Student: Which surface does this nanobody cover on its target, a bacterial HicB family antitoxin from a type II toxin-antitoxin system?

Target: MHAVVTQDRRWYVAECLEIAVVTQGRTLDELITNLRDAIALHLEGEDPATTGVVADPRVSLTYEVTARIG

Starting nanobody: QVQLQESGGGLVQAGGSLTLSCAVSGLTDDNYTMGWFRQAPGKEREFVAAIIWNIGYPYYTDSVKGRFTISRDNAKNTVFLQMNSLKPEDTAVYYCAAQRLYGNYYVGKPSLVDYWGQGTQVTVSS

Predicted starting complex, target first:
């Protein structure tokens, strides 16, 4: 599962690619916490057999930064 | 009492445009995310777009990105969906939706919607 992270001045925003989930946070740690909560809410009622016992789905975050070329 | 009233649906040729409107009344606070879902014949209701948080962050399902624009007029308590470059696959009943916002995330899942409009039919002919 993949999420694309962007930053507006005081907020990081993550949009999931595969499911309708968007989160925000003032730090990346807060963003990741909110992202986990939102994904869990979206998946509520899913058959546990598709994820094994209680394994959480892995999420790859992409946050592109510009390297200064000078 | 919360009421959501959609308008602007109709028949349009592929490549055409329509603007949907949703008049909102009865919401007692601003802790709701407004959005649009759609339901094509024989399919489940699916997320289309939402305008999230106080800043009005627009969020779209992938199939409408670049073609649809969600916006909000706070003075009139109205939410709009501008639909451009319409395709036959966009044919559906479009529903305005209000969903209570819990903190810093949005989940576009029909079972989480608190209030629905009655729906407006959009038909795109090829």
């Amino acid at each position: 599962m993949h999420a694309v992270v962007t930053q507006d001045r005081r907020w990081y925003v993550a949009e999931c690619l595969e499911i309708a989930v968007v989160t925000q946070g003032r730090t990346l740690d807060e963003l990741i916490t909110n992202l986990r909560d939102a994904i869990a809410l979206h998946l509520e009622g899913e058959d546990p057999a598709t994820t094994g016992v209680v394994a959480d789905p892995r999420v790859s975050l992409t946050y592109e930064v510009t390297a200064r070329i000078g | 009492q919360v009421q959501l009233q959609e308008s602007g649906g109709g028949l349009v040729q592929a490549g055409g445009s329509l603007t949907l409107s949703c008049a909102v009344s009865g919401l007692t606070d601003d802790n709701y995310t407004m959005g649009w879902f759609r339901q094509a014949p024989g399919k489940e209701r699916e997320f289309v777009a939402a305008i999230i948080w106080n800043i009005g962050y627009p969020y779209y399902t992938d199939s409408v990105k670049g073609r649809f624009t969600i916006s909000r007029d706070n003075a009139k308590n109205t939410v709009f969906l501008q639909m451009n470059s319409l395709k036959p696959e966009d044919t559906a009943v479009y529903y305005c939706a209000a969903q209570r916002l819990y903190g810093n995330y949005y989940v576009g899942k029909p079972s989480l919607v608190d209030y629905w409009g009655q729906g407006t039919q959009v038909t795109v002919s090829s």

Tutor: It covers the target's strands around E15 and V21 to Q24, plus the helix face from N34 to H42. Numbering is sequential along each chain, not an antibody scheme. Every structure and binding outcome here is computed, not measured.

Student: Each design is compared with the incumbent, the best so far. Take W53Y, Y57A, N104G and Y106R. Binder W53 lies across target V22 to Q24, Y57 hydrogen-bonds to target E15, and N104 and Y106 pair with the target backbone at Q24 and V22.

Tutor: Predicted affinity decreases sharply. No reliable pose emerges, so the blame cannot be divided.

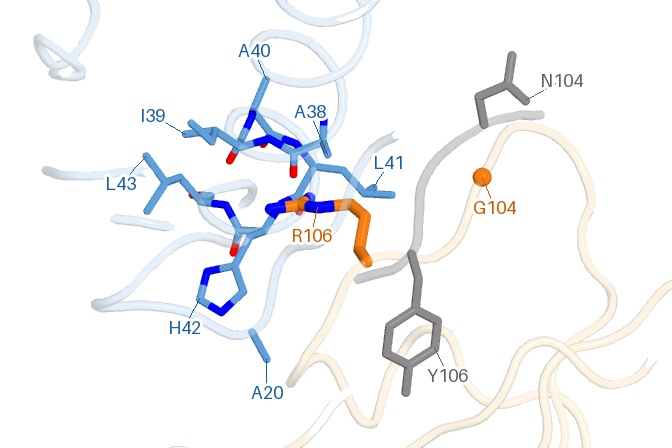
N104G and Y106R laid onto the earlier pose near target A20 and A38 to L43, with old side chains gray, new ones orange and target residues blue. In every panel, a dashed line is a polar contact in that particular model; only those that persist from model to model count as bonds in the text.

Student: And I52M alone? Binder I52, in CDR2, rests against target V22.

Tutor: It is predicted to bind more weakly. Methionine also reaches target Q24, but binder W53 loses its packing there and along the strand, perhaps displaced by the longer neighbor.

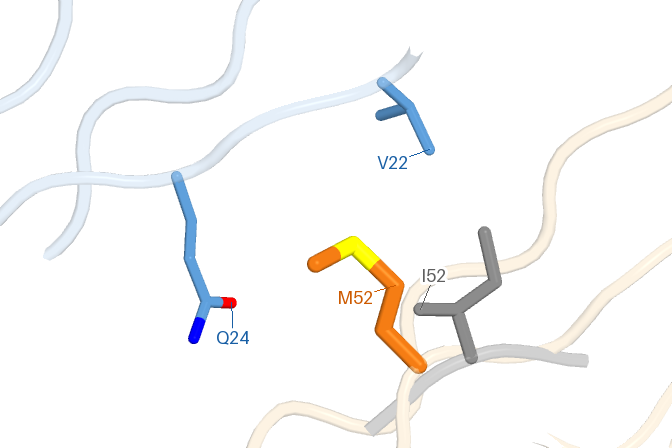
I52M beside target V22 and Q24.

Student: What about I52M with I55D, Y106F and V107I? Binder I55 has no steady partner, Y106 pairs with target V22's backbone, and V107 sits among target V21, A38, L41 and H42.

Tutor: Predicted affinity increases, making this the incumbent. F106 adds packing against target V22, and I107 may fill the same hydrophobic patch more fully. D55 lies near the like-charged target D8. No single mutation can be credited.

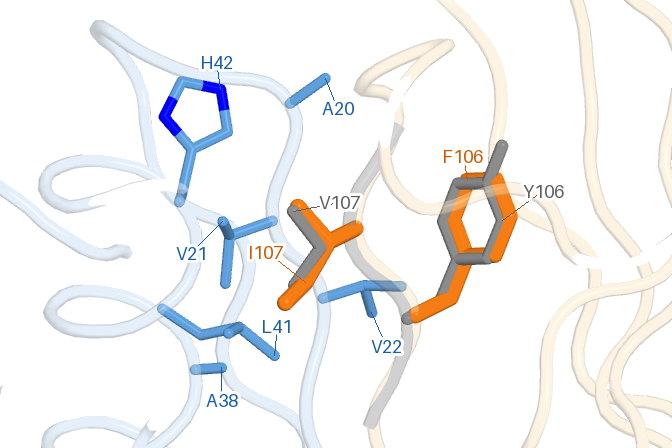
V107I and Y106F among target A20 to V22, A38, L41 and H42.

Student: Next is Y59L. This CDR2 tyrosine covers target E15 and A20 to V22, and hydrogen-bonds to V21's backbone.

Tutor: That design is predicted to bind far more weakly. Leucine keeps most of the packing but loses target V21, hydrogen bond included. Tyrosine's reach and hydroxyl probably both matter at this strand edge.

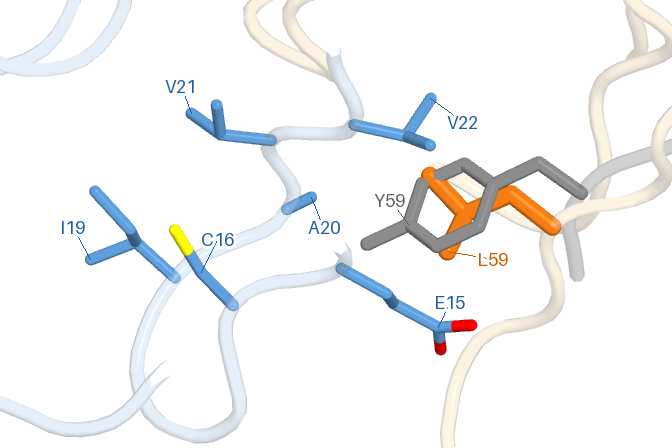
Y59L near target E15 and I19 to V22.

Student: How about G103W, Y105P and L112D in CDR3? G103's backbone bonds to target N34, Y105 lies against target T23 and the helix, and L112 touches target L41.

Tutor: There is a large decrease in predicted affinity, with no dependable pose. Proline could distort the loop, and aspartate suits a leucine neighbor poorly, but neither is tested alone.

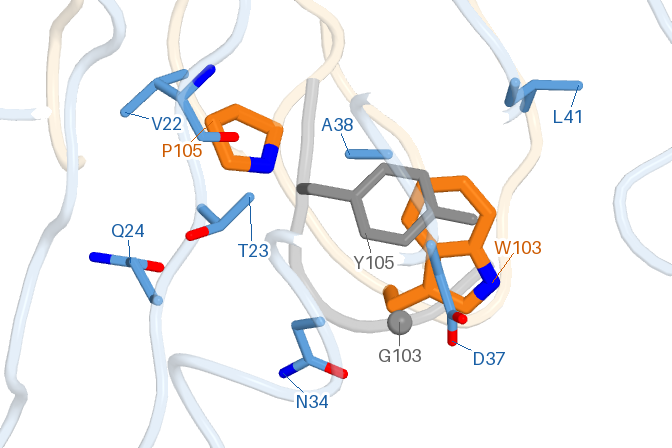
Y105P and G103W laid onto the earlier pose near target T23, N34, D37 and L41.

Student: And N54P? Binder N54 only grazes target W11 and Q24.

Tutor: It is predicted to bind more tightly and becomes the incumbent. Proline rests against target W11, while binder D55 gains a salt bridge to target R10 and a hydrogen bond to W11. Binder W53's backbone bonds to target Q24. Proline may hold CDR2 in a shape that suits these partners.

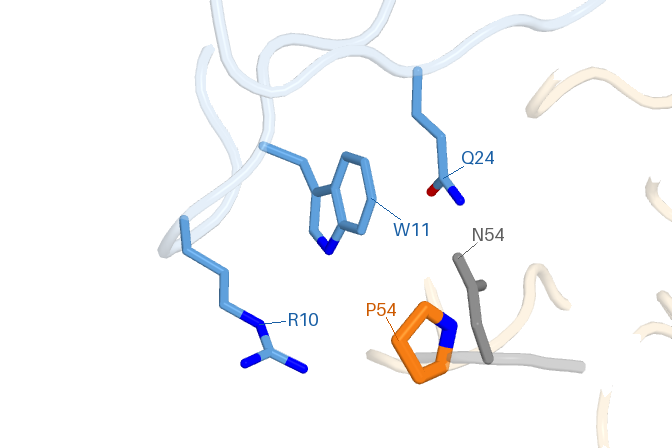
N54P beside target R10, W11 and Q24.

Student: Consider M52I, N104I and I107S. Binder M52 touches target V22 and Q24, N104 hydrogen-bonds to Q24, and I107 fills the patch between target V21 and the helix.

Tutor: Predicted affinity decreases steeply. I52 loses target Q24, and I104 keeps only its backbone bond and packing. S107 bonds to target H42 but gives up the hydrophobic contacts, plausibly a poor trade, though the mutations are not separated.

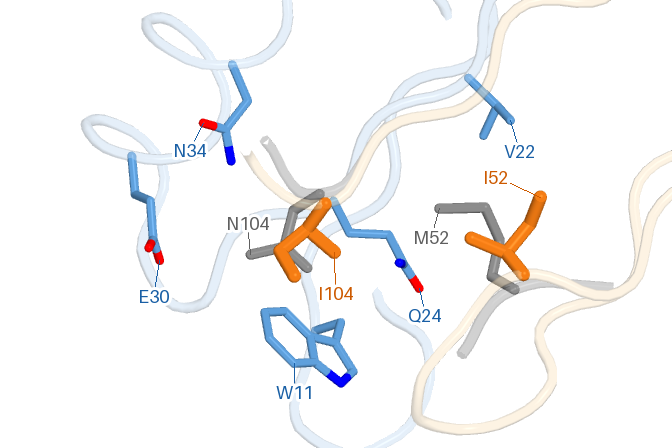
N104I and M52I near target W11, V22 and Q24.

Student: What of Y57N, Y59S and F106M? All these binder rings touch target V22, and the tyrosines hydrogen-bond to target E15 and V21, respectively.

Tutor: Much weaker binding is predicted, and the pose is uncertain. Removing the rings together probably leaves too little surface against the strands.

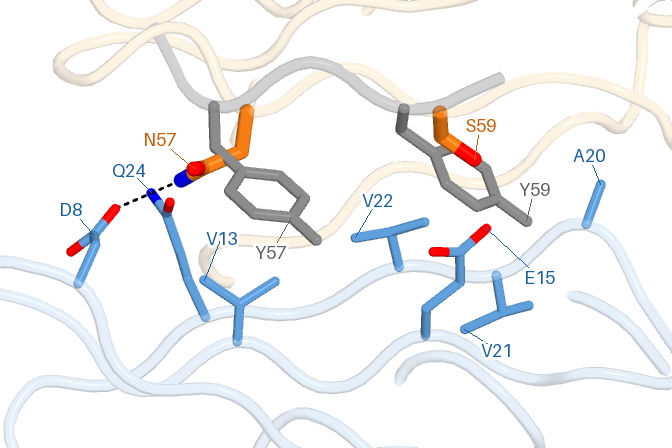
Y57N and Y59S near target V13, E15 and A20 to V22.

Student: Then P58S, Y59G and G108P? Binder P58 brushes target E15, Y59 bonds to target V21, and G108 pairs with target A20's backbone.

Tutor: Predicted affinity decreases greatly, without a trustworthy pose. Glycine removes the tyrosine's side chain, and proline has no backbone NH to donate, so either could disrupt the strand-edge bonds.

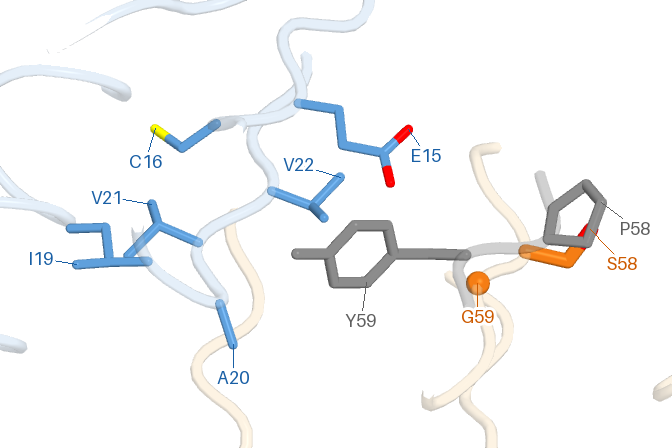
Y59G and P58S near target E15 and I19 to V22.

Student: And L101I? This CDR3 leucine makes only glancing contact with target Q24.

Tutor: Predicted affinity is essentially unchanged, so the incumbent stays. Isoleucine is just as peripheral, which probably explains it.

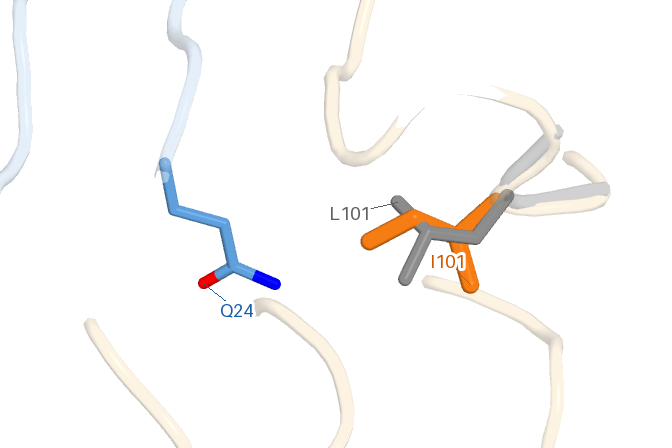
L101I beside target Q24.

Student: Take D55S, G56L, G103E and K109R. Binder D55 forms a salt bridge with target R10, and K109 with target E46. G56 skims target R9, and G103's backbone bonds to target N34.

Tutor: The design is predicted to bind more weakly. S55 bonds to target Q24, R109 shifts toward target G45, and L56 and E103 add no partners. Both salt bridges disappear, a likely cause.

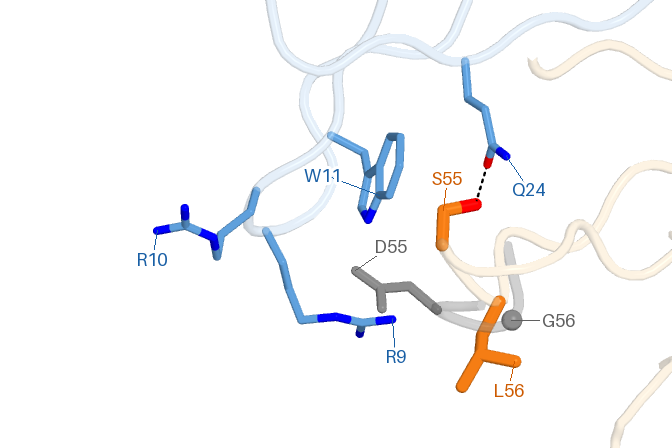
D55S and G56L near target R9 to W11 and Q24.

Student: What about Y105M? Binder Y105 now lies against target T23, A38 and L41.

Tutor: Predicted binding holds about level, and the incumbent remains. Methionine keeps those contacts and adds target D37, while binder L112 loses target L41. This helix face seems not to require a ring.

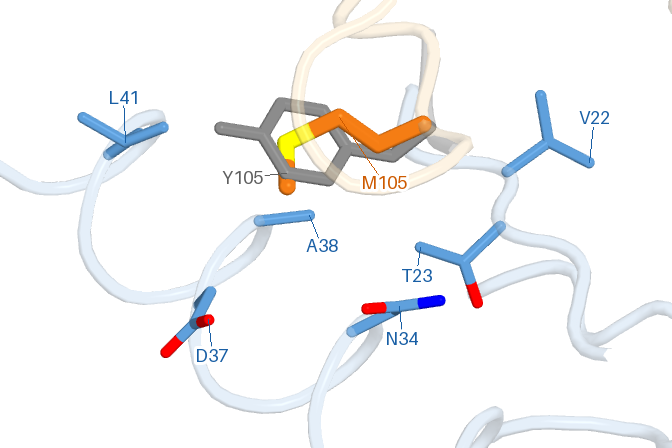
Y105M among target T23, D37, A38 and L41.

Student: And D55I alone? Besides bridging to target R10, the aspartate bonds to target W11 and, through its backbone, to R9.

Tutor: Predicted affinity decreases. Isoleucine touches target W11 and Q24 but makes none of those polar links, suggesting that this loop rewards charge and hydrogen bonding over hydrophobic bulk.

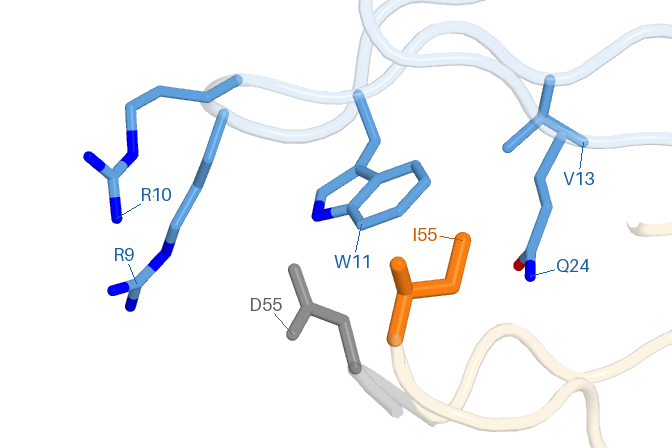
D55I near target R9 to W11 and Q24.

Student: How does Y57F fare? Binder Y57 touches target D8, V13, E15 and V22, and hydrogen-bonds to E15.

Tutor: It is predicted to bind much more weakly. Phenylalanine keeps all that packing but loses the bond, which points to the hydroxyl as an important partner for target E15's carboxylate.

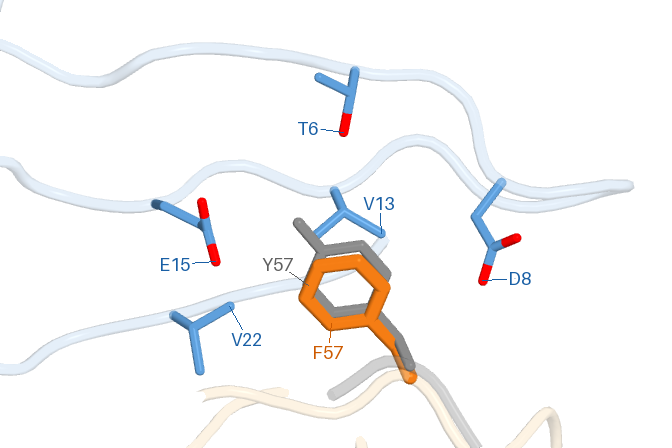
Y57F among target D8, V13, E15 and V22.

Student: Next come D55L, G103N and K109A, at the binder residues linked to target R10, N34 and E46, respectively.

Tutor: The decrease in predicted affinity is large. L55 touches target D8 and W11 without a salt bridge, N103 scarcely meets target N34, and A109 has no steady contact. Losing these polar anchors together is the probable reason.

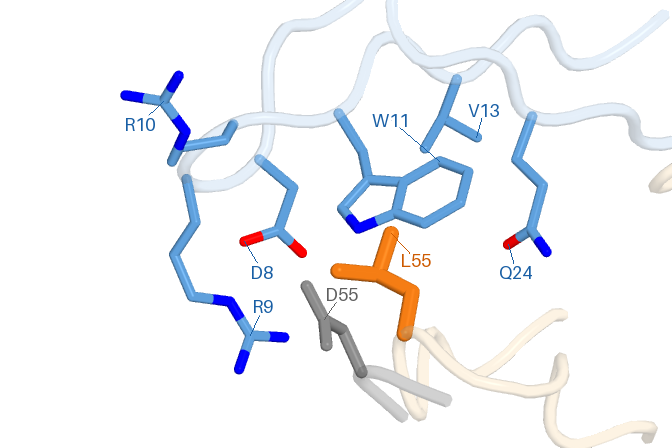
D55L near target D8 to W11.

Student: And M52F, D55Y, Y59N and I107H? Binder M52 and Y59 touch target V22, D55 pairs with target R10, and I107 sits by target V21 and L41.

Tutor: Far weaker binding is predicted, with no credible pose. The new rings may crowd the interface, and asparagine lacks tyrosine's reach, but individual effects are unknown.

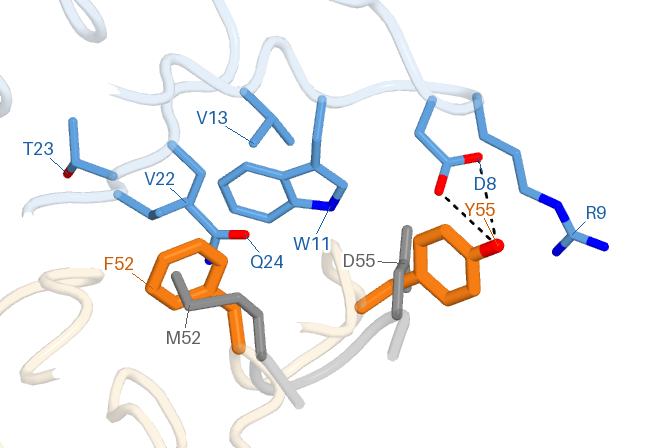
D55Y and M52F near target R9, W11 and V22 to Q24.

Student: What about L101Y, Y102V and Y105M? Binder L101 grazes target Q24, Y102 has no lasting contact, and Y105 lies against target T23, A38 and L41.

Tutor: Predicted affinity increases, giving a new incumbent. Y101 hydrogen-bonds to target Q24, while binder N104 loses its side-chain bond there and bonds to target E30. M105 lines the helix, and V102 has no steady partner. Since Y105M alone changes little, the new Y101 bond is a plausible but unisolated cause.

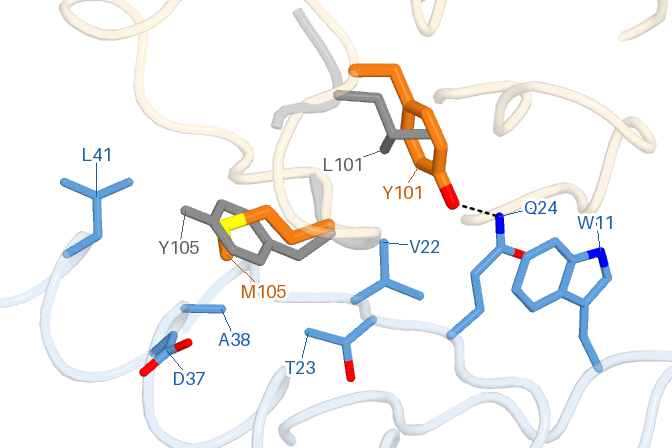
Y105M and L101Y near target Q24, D37, A38 and L41.

Student: Take D55I, N104A and I107H. Binder D55 bonds to target R9 to W11, N104 to target Q24 and E30, and I107 occupies the hydrophobic patch.

Tutor: Predicted affinity decreases heavily, and no pose is convincing. D55I is already unfavorable alone, alanine has no polar side chain, and histidine may be too polar for that patch.

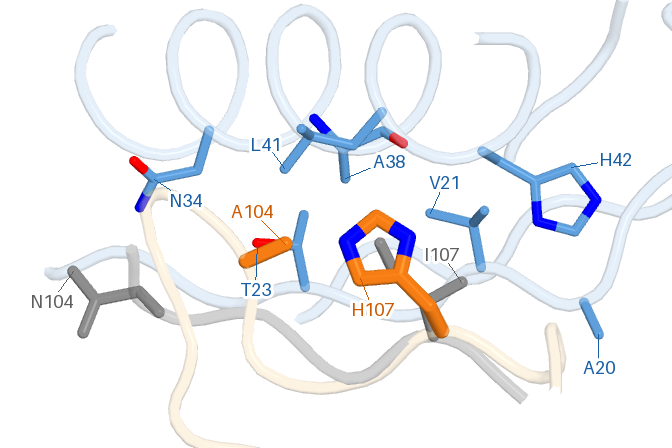
I107H and N104A near target V21, T23, A38, L41 and H42.

Student: Which design is best overall?

Tutor: The one carrying I52M, N54P, I55D, L101Y, Y102V, Y105M, Y106F and V107I. It is predicted to bind far more tightly than the start, with a confidently modelled interface.

Final nanobody: QVQLQESGGGLVQAGGSLTLSCAVSGLTDDNYTMGWFRQAPGKEREFVAAIMWPDGYPYYTDSVKGRFTISRDNAKNTVFLQMNSLKPEDTAVYYCAAQRYVGNMFIGKPSLVDYWGQGTQVTVSS

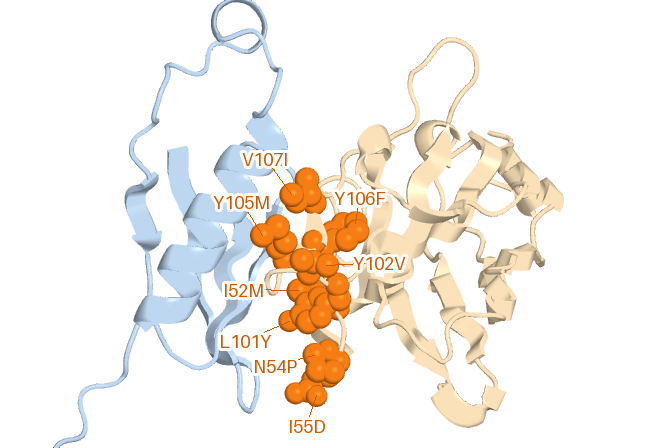
The final complex, with the target pale blue, the binder pale orange and side chains that differ from the start as orange spheres.

Student: So what does this target want from a binder?

Tutor: The predictions most clearly favor tyrosines at binder 57 and 59, bonding to target E15 and the V21 backbone. They also favor proline at binder 54 against target W11, and aspartate at 55 facing target R10.

In CDR3, the favored designs pair the backbones of binder 104, 106 and 108 with target Q24, V22 and A20. With less direct evidence, they favor a branched hydrophobic residue at binder 107, lysine at 109 near target E46, and tyrosine at 101 reaching target Q24. Binder 105 accepts tyrosine or methionine.

The predictions argue against removing the hydroxyl at 57, shrinking 59 or making 55 hydrophobic. Polar residues at 107 and prolines at 105 or 108 also look risky, though they appear only alongside other mutations.